The target is a bacterial DUF4258 domain-containing protein, and the binder is a nanobody. All structures and outcomes here are computed, with no experimental test behind them.

Target sequence: MHSHRFDRPIRITAHARNRMIERGIDEILLQDLIETGEVRHKDDRRLWIAKCYPQRNDNLVCAAAALESALVIKTLMHHFSWEKKP

Starting nanobody: QVKLEESGGGLVQAGGSLRLSCAASGSTFTNFIMGWFRQAPGKEREFVADIPRKEKTPYYADSVKGRFTIYRDNYKNTVYLQMNSLKPEDTAVYYCNAYSVKEDKFYWGQGTQVTVSS

This is the structural model for those sequences.
């Protein structure tokens, strides 16, 4: 997987893959989330990417990521709200 | 709009050194994570190194760790890439990059050619 938005490979941690399985998030949805979702930074390296998917009942879908030599997907969250970040 | 201008590329023998420079203008330099990417013919552009605004801990691609050093001079609005122990596989166009965390936007230079001959 590659991100055109961040011009980097996408690296998915084992933890994030487990969360994807648990929450019904496939690589197609994750790719779309990364390329088109709303980005907010915690600091220079840590960020959240979130998007609403109208067909889902567990919005928002959010990736917590680190901007390194790859875009490292640390975990996937659902029922995410910008006001109540984990 | 930030404008980025790379310099310092050229032809060098394997084992040699080069220092790339990228001067930023038209915006506040200290608002950007500064970086270098490279693209060899027939390949996708790849990450080389970047350096954050605050923490000063750079990241490097595994292929350049221990050989390349990124550093920035906020007074001169310039980021540098010191490239040592150059190999033919380092041959590429090197692009300066500025990333605005606030805007979530990448800005690119025009590139500078580095050619490493054996």

The target's site comprises strand residues V39, H41 and L67 and loop residues R5 to R8, D43 to R45, E68 and S69. Both chains are numbered sequentially, without an antibody numbering scheme. Replacements are always in the nanobody.

What happens with D50E and Y59N in CDR2?

Result: The design ranks far worse than the start, with no reliable placement on the target. D50 had formed salt bridges with target R8 and R45, while Y59 lay against target R45 and E68. Glutamate keeps the charge but adds length, and asparagine gives up the ring; either could be responsible.

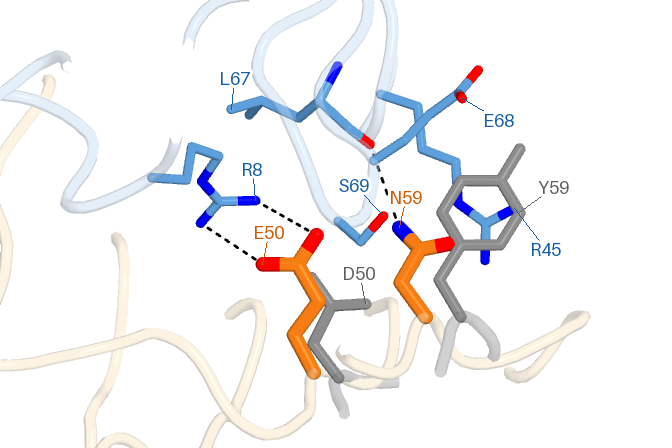
D50E and Y59N near target R8, R45 and E68, with old side chains gray, new ones orange and target residues blue. Dashes in these pictures mark polar contacts in a single prediction; the text counts only contacts that most of the models share.

How does P52N in CDR2 fare?

Result: It ranks worse. Asparagine still meets target D44, and new contacts form with target H2 and E68. However, the D50 salt bridge to target R8 and the T57 backbone hydrogen bond to target R45 disappear, suggesting that the loop has shifted.

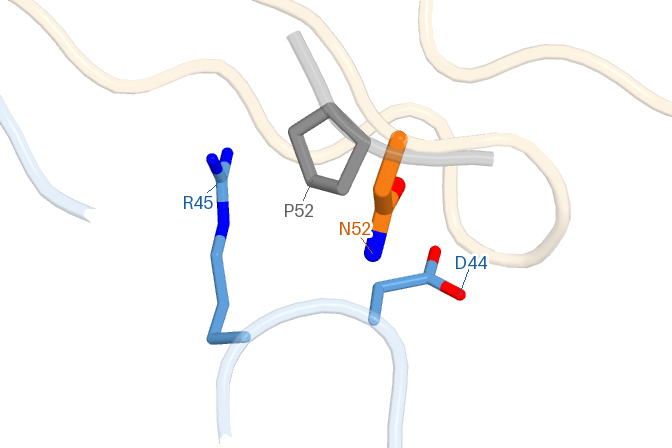
P52N beside target D44 and R45.

What about E55S in CDR2 with F106H in CDR3?

Result: Predicted affinity is higher, and both replacements enter the running best. Position 55 has no lasting target contact either way. F106 rested against target F6, whereas histidine, with its polar ring, hydrogen-bonds to the backbone of target R5. That bond may explain the gain, though F106H is not tested alone.

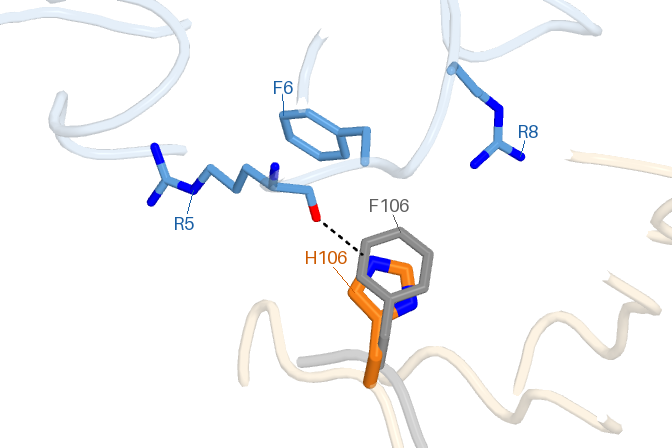
F106H with target R5, F6 and R8.

What follows from R53E and T57A in CDR2, plus Y99V in CDR3?

Result: The design ranks far below the running best and cannot be placed confidently. R53 had a salt bridge to target D44, which glutamate could repel. T57 bonded through backbone to target R45. Y99 hydrogen-bonded to target H41 and lay against H41 and L67, a role valine seems too short to fill.

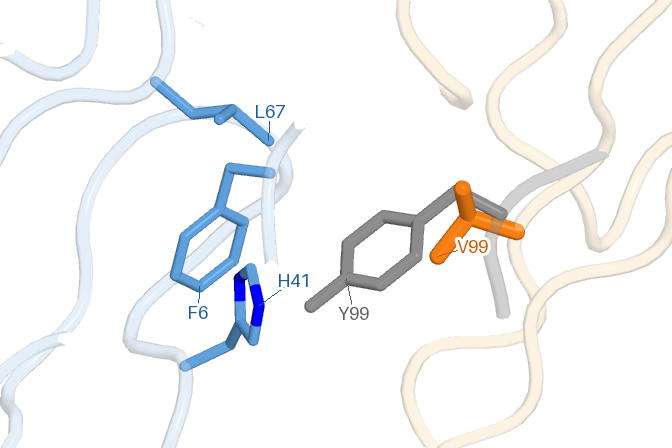
Y99V overlaid on the earlier design's pose, near target F6, H41 and L67.

How do F32L in CDR1 and R53G in CDR2 compare?

Result: They are predicted to weaken binding. Neither residue at 32 holds a steady target contact. Glycine at 53 only grazes target D44, losing arginine's salt bridge, packing and backbone hydrogen bond, which is the likelier cause.

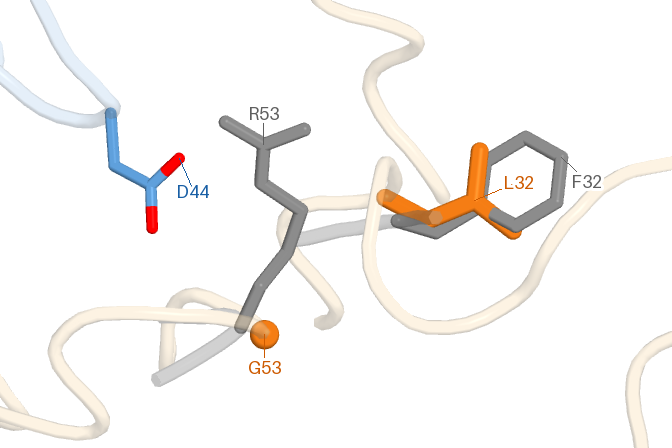
F32L and R53G with target D44.

What does I33R in CDR1 do?

Result: Predicted affinity is far lower, and the binding position becomes uncertain. I33 sat against target D44. Arginine might pair with that acid in principle, but its long, charged side chain may not fit so near target R45.

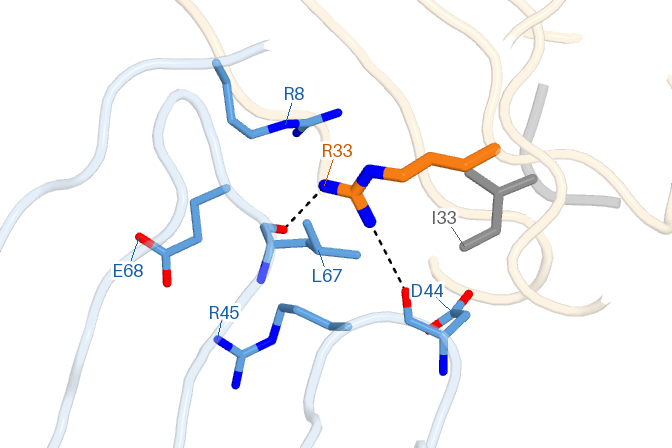
I33R among target R8, D44, R45 and L67.

What if I33L joins P58H in CDR2 and Y99S?

Result: This ranks far worse, with no dependable pose. P58 hardly reached target R45, so more seems at stake in reshaping the I33 contact with target D44 and removing the Y99 ring from target H41 and L67.

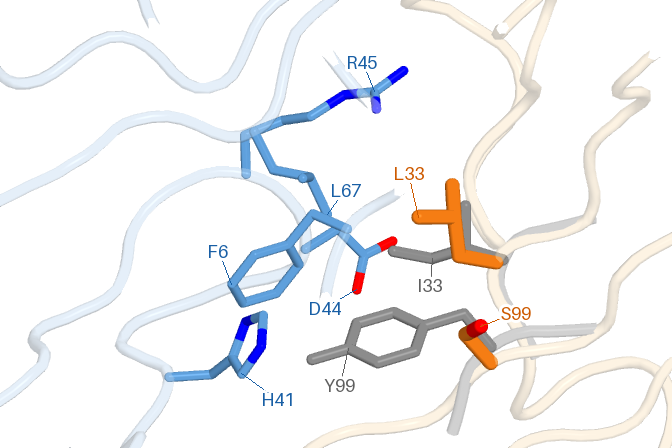
I33L and Y99S overlaid on the earlier pose, near target H41, D44 and L67.

And I33L with D50S?

Result: The pair is predicted to weaken binding greatly, and the complex is poorly defined. Serine cannot supply the charge that D50 offered target R8 and R45, although leucine's different branching beside target D44 may also matter.

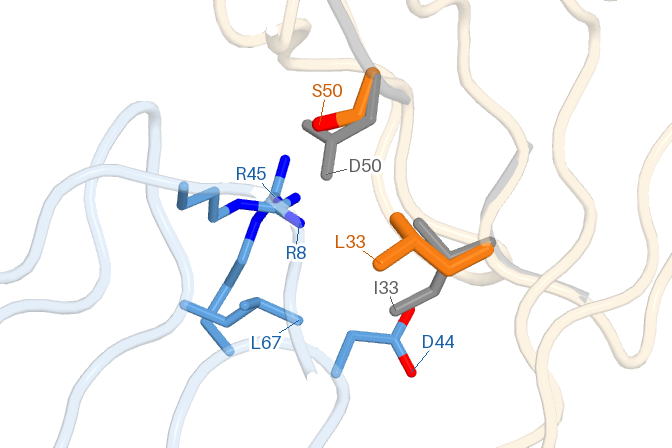
I33L and D50S overlaid on the earlier pose, near target R8, D44 and R45.

Where do P58E and Y99N lead?

Result: The design ranks worse. Position 58 remains marginal to target R45. N99 loses target H41 and scarcely reaches L67. The binder's D104 picks up H41, but H106 loses its bond to target R5, so the rearrangement appears not to make up for tyrosine.

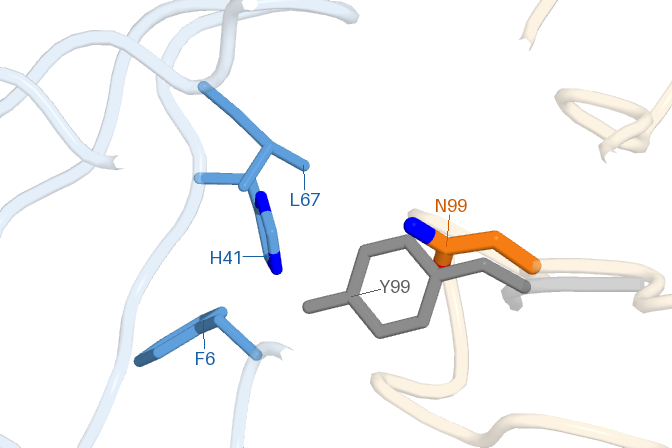
Y99N with target F6, H41 and L67.

What comes of D104V in CDR3?

Result: It is predicted to strengthen binding and joins the running best. Aspartate formed a salt bridge with target R5 and touched target V39; valine keeps only the V39 contact. A nonpolar partner for V39 is apparently worth more than that salt bridge.

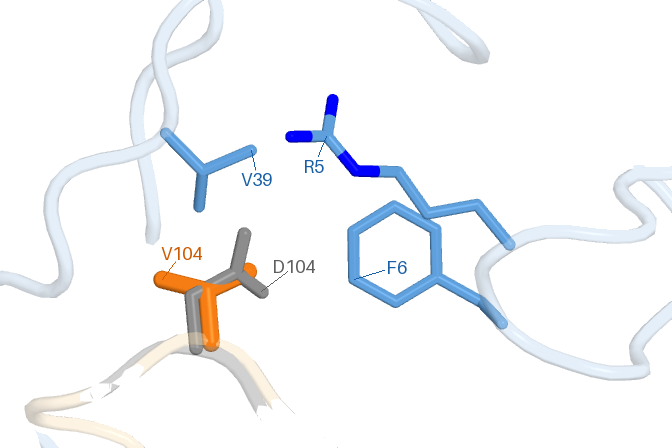
D104V near target R5, F6 and V39.

How does Y59F fare with Y99G and V101I in CDR3?

Result: Predicted affinity is much lower, with no trustworthy pose. Y59, beside target R45 and E68, loses its hydroxyl, and V101, against target H41, grows slightly. Deleting the Y99 side chain from H41 and L67 is the most drastic change, though its share is not isolated.

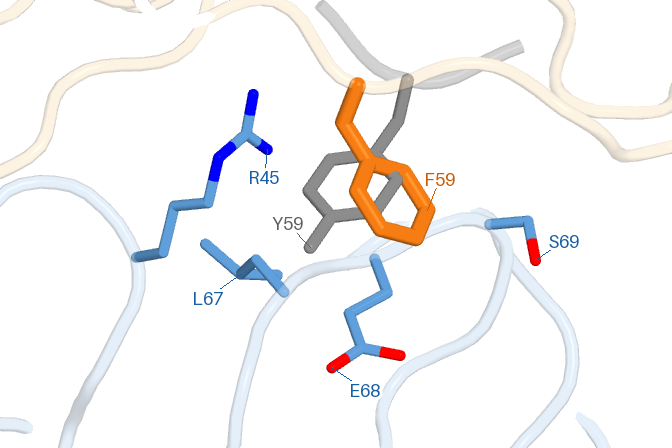
Y59F near target R45, L67, E68 and S69.

What about K54N in CDR2 with V104I?

Result: The ranking is about unchanged, so the running best stays. K54 had a backbone hydrogen bond to target D44, which N54 merely brushes. Isoleucine preserves the contact with target V39, consistent with a nonpolar preference at 104.

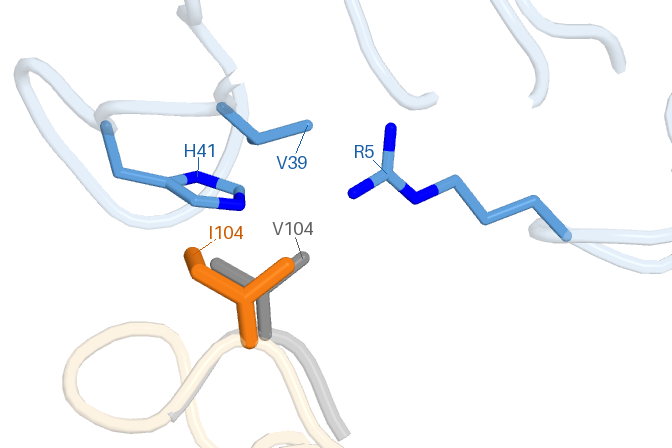
V104I with target R5, V39 and H41.

What happens when I33L and Y99N are combined?

Result: The design ranks far worse and has no convincing placement. Y99N kept a pose when paired with P58E, so disturbing the contact with target D44 as well as those with H41 and L67 may compound the damage.

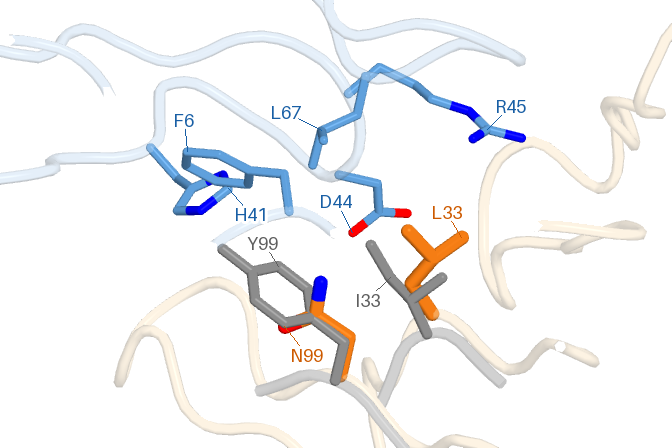
I33L and Y99N near target H41, D44 and L67.

How does I33L do alongside P52Q?

Result: Predicted affinity is lower. L33 only skims target D44, R45 and L67. Q52 keeps target D44 but loses the contact proline has with R45 in the running best. The T57 backbone bond to target R45 also goes, and new contacts with target H2, E68 and S69 evidently do not compensate.

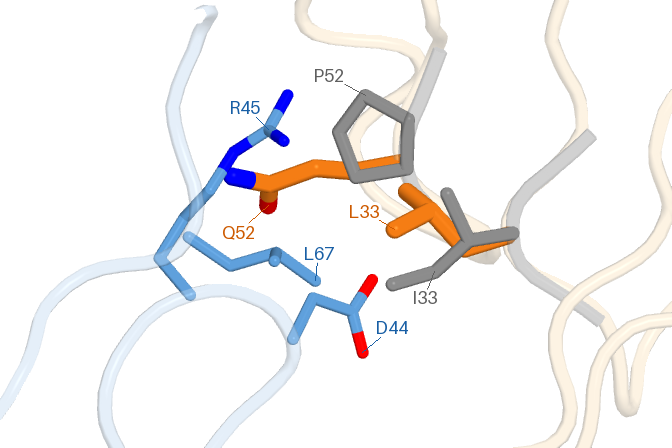
I33L and P52Q with target D44, R45 and L67.

What is the effect of P52K and V101T?

Result: Together they rank far worse. T101 still meets target H41, as valine did. K52 touches target D44 but brings positive charge near target R45, a plausible source of repulsion. R53 loses its packing against D44, and T57 its backbone bond to R45.

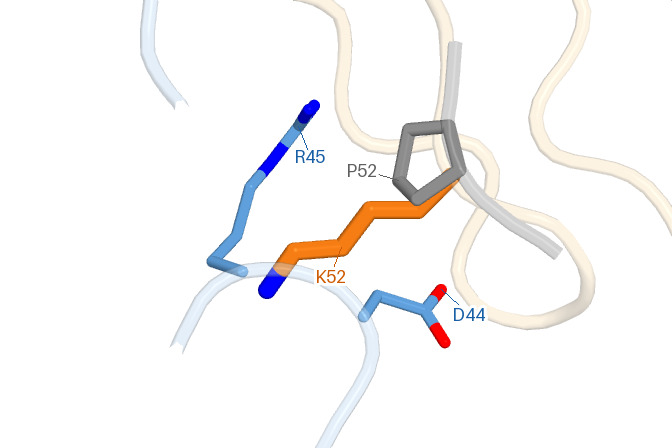
P52K beside target D44 and R45.

What do I33N, K54W and Y59W bring?

Result: They are predicted to weaken binding sharply. N33 gains a hydrogen bond to the backbone of target D44, and W59 gains one to target S69. Yet W59 leaves target R45, W54 loses lysine's backbone bond to D44, and R53 no longer nestles against D44. The weaker hold on this loop may outweigh the new bonds.

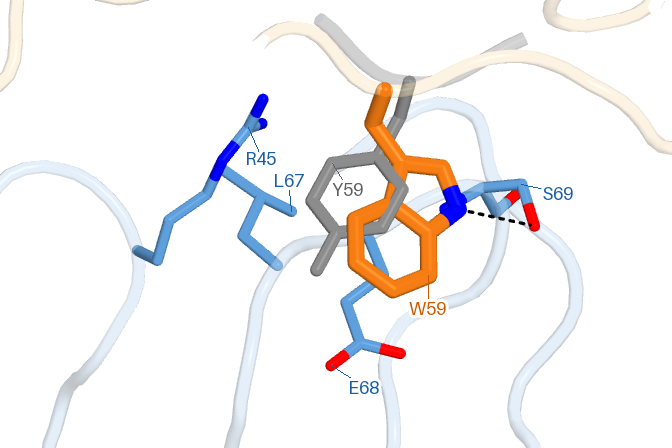
Y59W near target R45, L67, E68 and S69.

How does the design fare with P52S, P58I and V101L?

Result: It ranks better and becomes the running best. S52 keeps target D44 but not R45, while T57 adds a hydrogen bond and packing with target R45. Y59 gains target S69, and I58 stays peripheral. The longer L101 spans target H41 and D44. Serine's small size may leave room for T57, but no replacement can be credited alone.

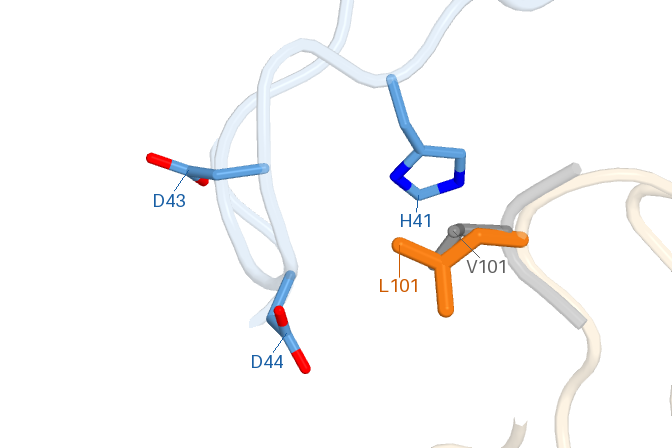
V101L with target H41, D43 and D44.

The best design overall carries P52S, E55S, P58I, V101L, D104V and F106H. It ranks far better than the start, and its predicted interface is confident.

Final nanobody: QVKLEESGGGLVQAGGSLRLSCAASGSTFTNFIMGWFRQAPGKEREFVADISRKSKTIYYADSVKGRFTIYRDNYKNTVYLQMNSLKPEDTAVYYCNAYSLKEVKHYWGQGTQVTVSS

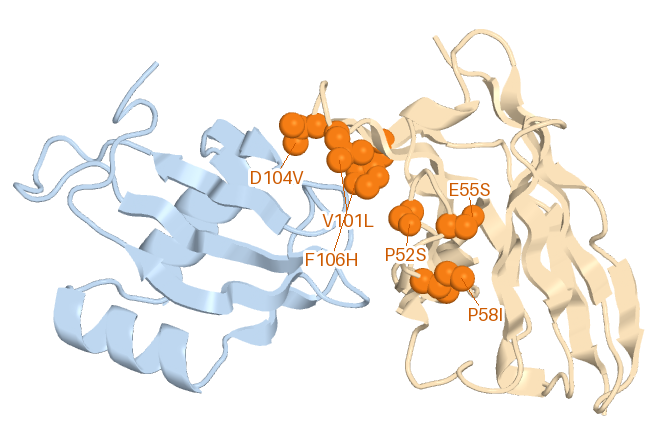
The final complex, with the target pale blue, the binder pale orange and side chains that differ from the start as orange spheres.

For this target, the predictions favor a close hold on its D44–R45 loop. The binder does this with I33 and positively charged R53 against target D44, T57 and aromatic Y59 against target R45, and the short acid D50 bridging target R8 and R45. At 52, they favor proline or small serine; designs with asparagine, glutamine or lysine all rank lower.

Along the target's strands, the predictions favor tyrosine at 99 for H41 and L67, a nonpolar residue such as leucine at 101, and valine or isoleucine at 104 facing V39. Histidine at 106 offers a hydrogen bond to the backbone of target R5. The untested framework positions F37, R45 and W108 meet target D7, while F47 meets target R8 and S69.

The predictions argue against shrinking Y99, placing positive charge at 33 or 52, or giving up the contacts of D50, R53 and Y59, though much of that evidence comes from combined replacements.